Side-chain replacements in a nanobody directed at Cdc53

The target is cell division control protein 53 (Cdc53) of Saccharomyces cerevisiae.

Target sequence: GSNKRLTEDERIEKELNTERQIFLEACIVRIMKAKRNLPHTTLVNECIAQSHQRFNAKVSMVKRAIDSLIQKGYLQRGDDGESYAYLA

Starting nanobody, numbered sequentially along the chain: QVKLQESGGGLVQPGESLTLSCAVSVRVHDIFAVGWYRQAPGKQREMVASILEKYSAYYLDSVKGRFTVSRDNTKNTVKLQMNSLKPEDTAIYYCNALADYWPNLKQYWGQGTQVTVSS

All structures and binding effects described here are computed predictions, and none is measured.

1. The starting nanobody serves as the template, the best design so far, and receives L52I, D100G and P103D. In CDR2, L52 lies against target E25, A26 and Y74, with a backbone hydrogen bond to Y74. In CDR3, D100 forms a salt bridge with target R30, and the P103 backbone hydrogen-bonds to the same arginine. The short version for these replacements: worse predicted binding. The model cannot place this design reliably. Losing the acid at 100 may contribute, but no replacement is isolated, and the template stands.

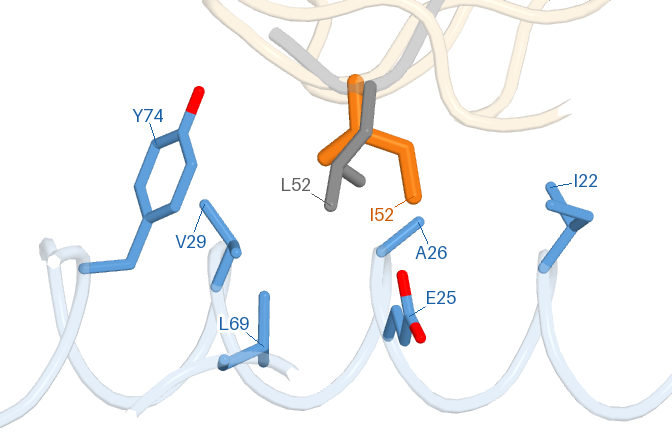
L52I near target E25, A26 and Y74, with the old side chain in gray, the new one in orange and target residues in blue. Only one of the repeated predictions is pictured each time, with dashes for its possible hydrogen bonds; the discussion ignores those that don't recur across predictions.

2. D100T and L105R alter CDR3, where D100 pairs with target R30 and L105 rests on target F23, A26, C27 and R30. Put simply, the pair is predicted to make the nanobody bind far less tightly, and it is set aside. No dependable binding geometry emerges. Removing an acid and adding a base beside R30 plausibly creates repulsion, while sacrificing a hydrophobic contact.

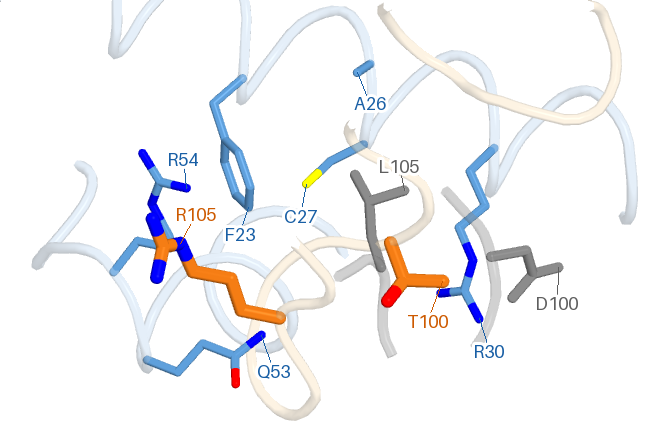
L105R and D100T overlaid on the template's pose, near target F23, C27, R30 and R54.

3. L52R changes only the CDR2 leucine that meets target E25, A26 and Y74. The prediction here is greatly reduced binding, so the template is retained. The nanobody's placement becomes uncertain. Although target E25 offers an opposite charge, the site probably suits a compact hydrocarbon better than a long, charged side chain.

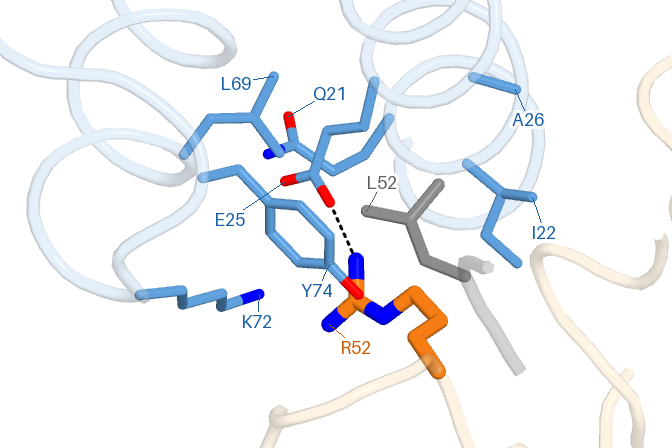
L52R among target I22, E25, A26, L69 and Y74.

4. P103G replaces the CDR3 proline whose backbone hydrogen-bonds to target R30. P103G is predicted to be favorable for binding, and this design becomes the template. Glycine preserves the bond, and nanobody S56 gains a hydrogen bond to target Y74. Since the contact at 103 needs no side chain, a more flexible backbone may let the loop settle more comfortably.

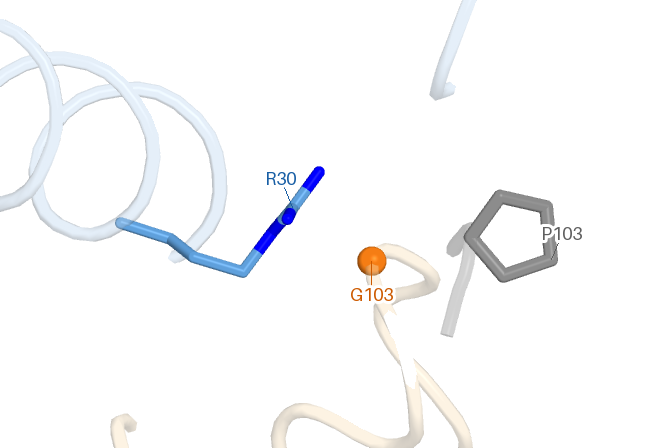
P103G beside target R30.

5. F32I and A33L are neighbors in CDR1. F32 covers target A26, V29 and R30, whereas A33 only grazes target I22 and A26. The short version for this pair: much better predicted binding, and both enter the template. I32 keeps the phenylalanine's partners, L33 reaches firmly to target I22, and nanobody L52 adds target V29, although S56 loses target K72. The two aliphatic side chains probably fit the helix's nonpolar face more closely, but their separate contributions are unknown.

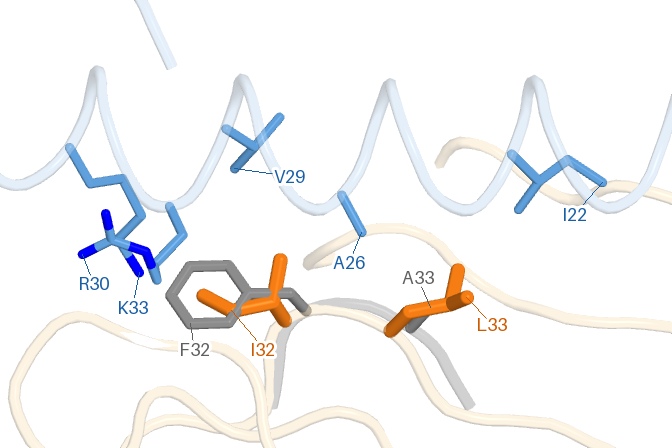
F32I and A33L facing target I22, A26, V29 and R30.

6. The next design combines S56F in CDR2 with L98E and N104R in CDR3. S56 touches target Y74 and bonds to it through the backbone, L98 contacts target F23, and N104 is at the fringe of target R30 and Q50. Put simply, the combination is expected to make the nanobody bind more tightly, and it becomes the template. F56 keeps the backbone bond and lies against target K72 and Y74. E98 retains target F23 and adds a salt bridge to target R54, while R104 remains peripheral. The added ring and the charge pair are both plausible sources of the gain.

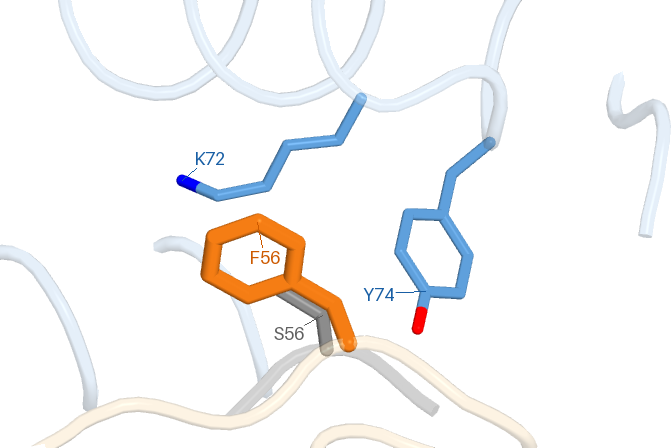
S56F beside target K72 and Y74.

7. I32E, L52Y and F56D replace hydrophobic residues in CDR1 and CDR2. I32 meets target A26, V29 and R30; L52 meets target E25, A26, V29 and Y74; and F56 meets target K72 and Y74. The predicted effect is a sharp reduction in binding, and the template stays. The complex cannot be modelled with confidence. Placing acids against nonpolar surface is probably costly, and tyrosine may crowd the leucine's site.

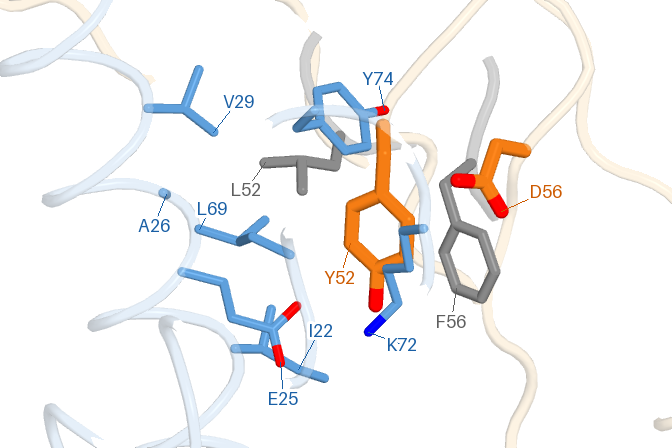
L52Y and F56D overlaid on the template's pose, near target E25, V29, K72 and Y74.

8. Y58W, D100P and G103R are introduced together. In CDR2, Y58 contacts target I22, E25 and K72 and hydrogen-bonds to E25, while D100 and G103 both hold target R30. The set is predicted to be strongly unfavorable for binding and is discarded. The nanobody adopts a different pose, in which W58 has no stable partner, P100 lies against target K72 and Y74, and R103 brushes target L87. Disturbing the R30 contacts and the tyrosine's hydrogen bond together may undo the original orientation.

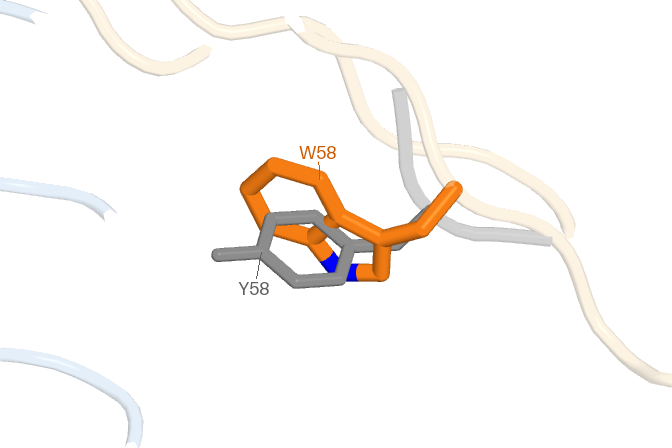
Y58W with the template overlaid on this design's pose, where no target residue is near enough to draw.

9. E53P replaces a CDR2 glutamate that touches target Y74 and forms a salt bridge with target K33. The short version for E53P: binding is predicted to weaken, so the glutamate remains. Proline contacts target V29 and makes a backbone hydrogen bond to Y74, but the salt bridge disappears, as does the contact of nanobody L52 with target E25. The lost charge pair and a stiffer loop probably outweigh the new contacts.

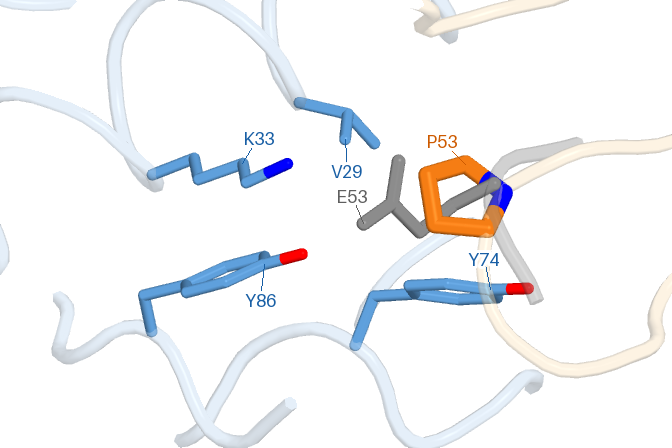
E53P near target V29, K33, Y74 and Y86.

10. F56S and E98L restore starting residues, accompanied by K106Y in CDR3. F56 lies against target K72 and Y74, E98 contacts target F23 and pairs with R54, and K106 scarcely reaches that arginine. Put simply, the modelled nanobody binds less tightly, and the template is unchanged. S56 loses target K72, L98 cannot form the salt bridge, and Y106 finds no consistent partner. This supports a role for F56, E98 or both, although K106Y may also contribute.

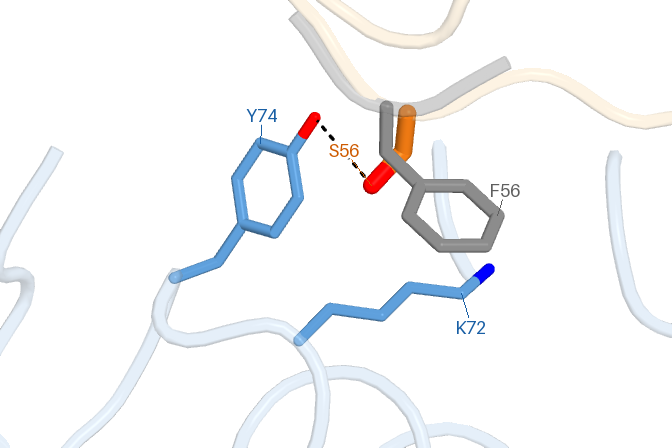
F56S beside target K72 and Y74.

11. L105K replaces the CDR3 leucine resting on target F23, A26, C27 and R30. The prediction in this case is reduced binding, and leucine is kept. Lysine retains only R30 and brings its positive charge close to target R54, while nanobody L33 loses target I22 and A26. Lost hydrophobic contact and charge repulsion are the likely causes, consistent with the design containing L105R.

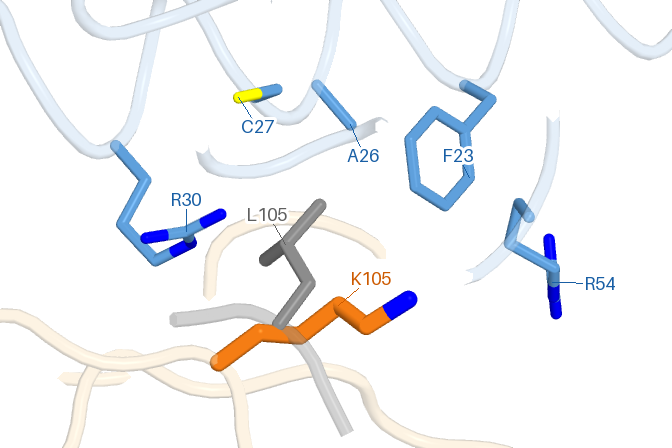
L105K near target F23, A26, C27, R30 and R54.

12. R104H alters a CDR3 residue that only skims target R30 and Q50. R104H is predicted to be neutral for binding, and the template keeps arginine. Histidine makes the same marginal contacts. This position appears tolerant, which suggests that positive charge here is not what drives the gain in design 6.

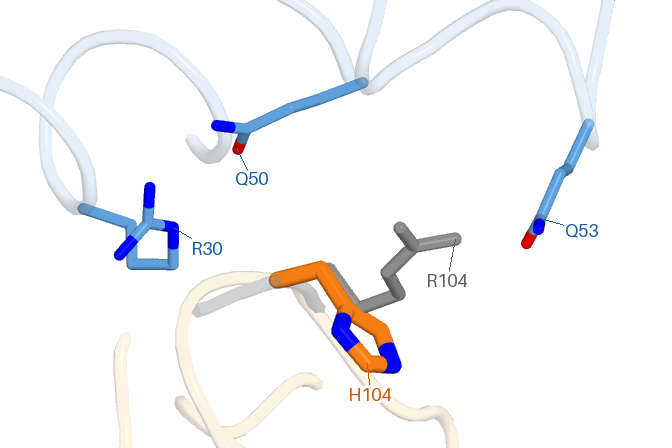
R104H near target R30, Q50 and Q53.

13. I32G, L33I and Y58K span CDR1 and CDR2. I32 contacts target A26, V29 and R30, L33 contacts target I22 and A26, and Y58 contacts target I22, E25 and K72. The short version for these replacements: far worse predicted binding, and none is kept. The pose changes, leaving G32 barely at target I22, I33 against target K72 and Y74, and K58 against target G73, Y74 and A88. Too little complementary surface may remain to hold the nanobody on its original helical site.

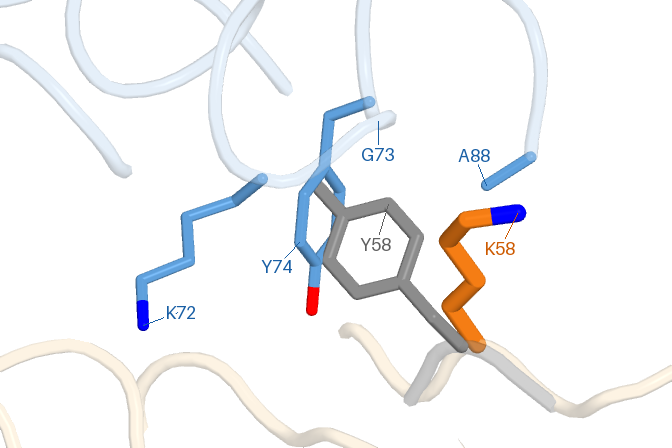
Y58K near target K72, G73, Y74 and A88, with the template overlaid on this design's pose.

14. F56Y adds a hydroxyl to the CDR2 ring lying against target K72 and Y74. Put simply, the nanobody is expected to bind about as tightly as before, and F56 stays. Tyrosine keeps both partners and the backbone hydrogen bond. The shared ring seems to supply what this position needs, with no evident benefit from the hydroxyl.

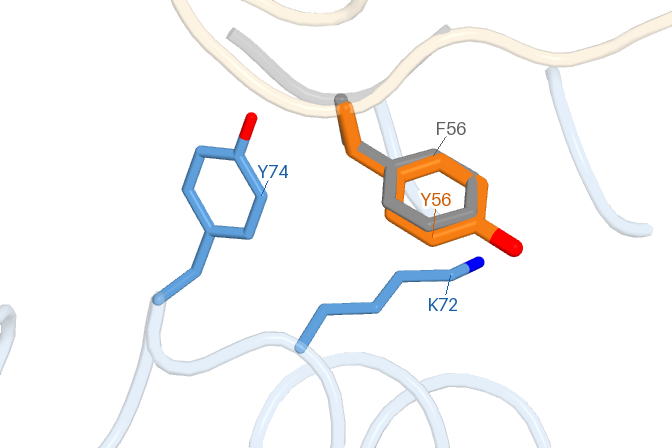
F56Y beside target K72 and Y74.

15. Y55I in CDR2 is paired with Q107E in CDR3. Y55 leans on target Y74, and Q107 lies at the edge of target R54. The predicted effect on binding is negligible, so the template is retained. I55 largely withdraws from Y74, and E107 forms no salt bridge with R54. The ring at 55 may be dispensable, though new salt bridges elsewhere, from nanobody D30 to target K33 and nanobody E46 to target R11, could mask a cost.

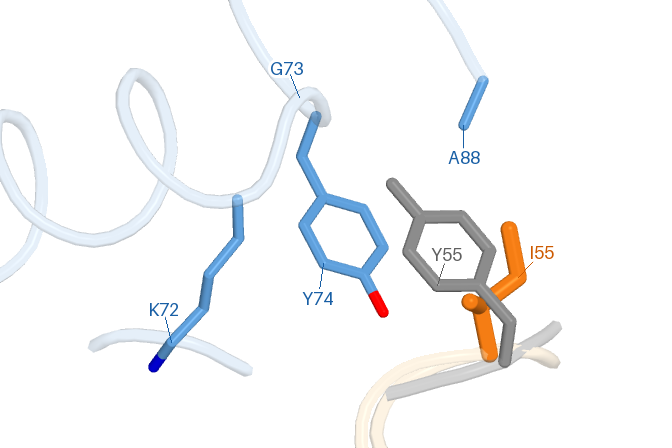
Y55I near target K72, G73, Y74 and A88.

16. L52M and E53T change adjacent CDR2 residues. L52 sits among target E25, A26, V29 and Y74, and E53 pairs with target K33. The pair is predicted to be highly unfavorable for binding and is not adopted. No reliable pose is obtained. Threonine cannot supply the salt bridge, and methionine, though hydrophobic, may not reproduce leucine's branched shape; either could be responsible.

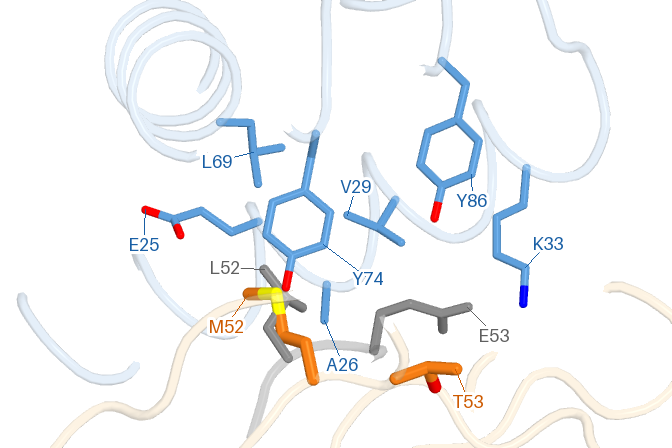
L52M and E53T overlaid on the template's pose, near target E25, V29, K33 and Y74.

17. I32Y and Y55L replace the CDR1 contact with target A26, V29 and R30 and the CDR2 contact with target Y74. The short version for this pair: poorer predicted binding, leaving the template in place. Y32 gives up target A26 and reaches K33, L55 only brushes Y74, and nanobody E53 loses close contact with both K33 and Y74. Because an aliphatic residue at 55 is tolerated in design 15, the bulkier ring at 32 is the likelier cause.

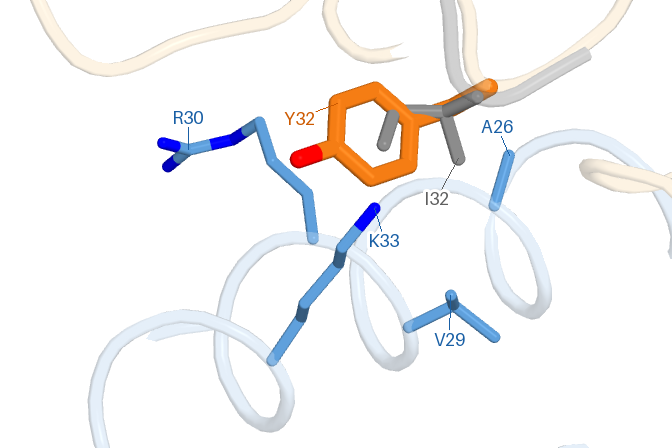
I32Y facing target A26, V29, R30 and K33.

18. L52F is combined with R104G and L105N. L52 contacts target E25, A26, V29 and Y74, R104 is marginal to the interface, and L105 contacts target F23, A26, C27 and R30. Put simply, the nanobody is predicted to bind much less tightly, and the template stands. Its position on the target is left unresolved. A ring at 52 may be too large, and asparagine at 105 probably covers the nonpolar patch poorly.

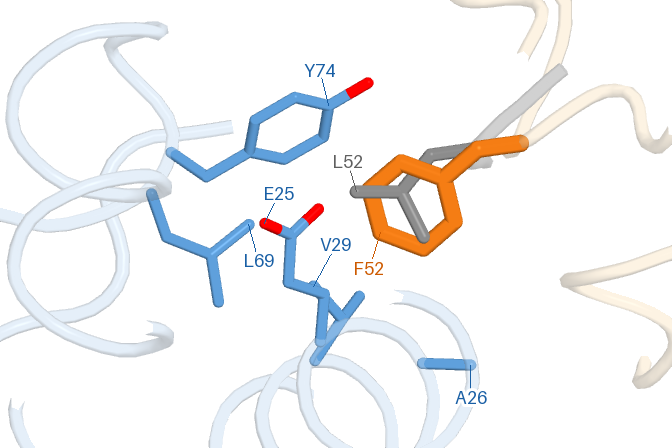
L52F near target E25, A26, V29, L69 and Y74.

The best design overall is design 6, which carries F32I, A33L, S56F, L98E, P103G and N104R. Its interface is modelled with confidence, and its predicted binding is far better than that of the starting nanobody.

Final sequence: QVKLQESGGGLVQPGESLTLSCAVSVRVHDIILVGWYRQAPGKQREMVASILEKYFAYYLDSVKGRFTVSRDNTKNTVKLQMNSLKPEDTAIYYCNAEADYWGRLKQYWGQGTQVTVSS

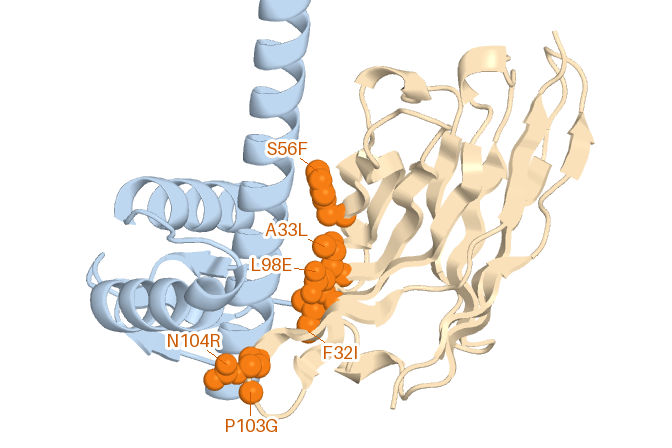
The final complex, with the target in pale blue, the nanobody in pale orange and the side chains that differ from the start as orange spheres.

The predictions favor a binder that covers the nonpolar helical face formed by target I22, F23, A26, C27 and V29 with medium-sized aliphatic side chains, here I32, L33, L52 and L105. Every design that replaces L52 or L105 is predicted to bind worse, although only L52R and L105K are tested alone. Beside this core, the predictions favor phenylalanine or tyrosine at 56 against target K72 and Y74, and retention of Y58 against target I22 and E25.

Around the rim, the favored design matches the target's basic residues with acids: E53 with K33, E98 with R54 and D100 with R30. Glycine is preferred to proline at 103, where the backbone bonds to target R30, while positions 55, 104 and 107 appear more permissive. The predictions argue against charged or polar side chains in the hydrophobic core, rings at 32 or 52, positive charge at 105, and loss of the acids at 53 and 100.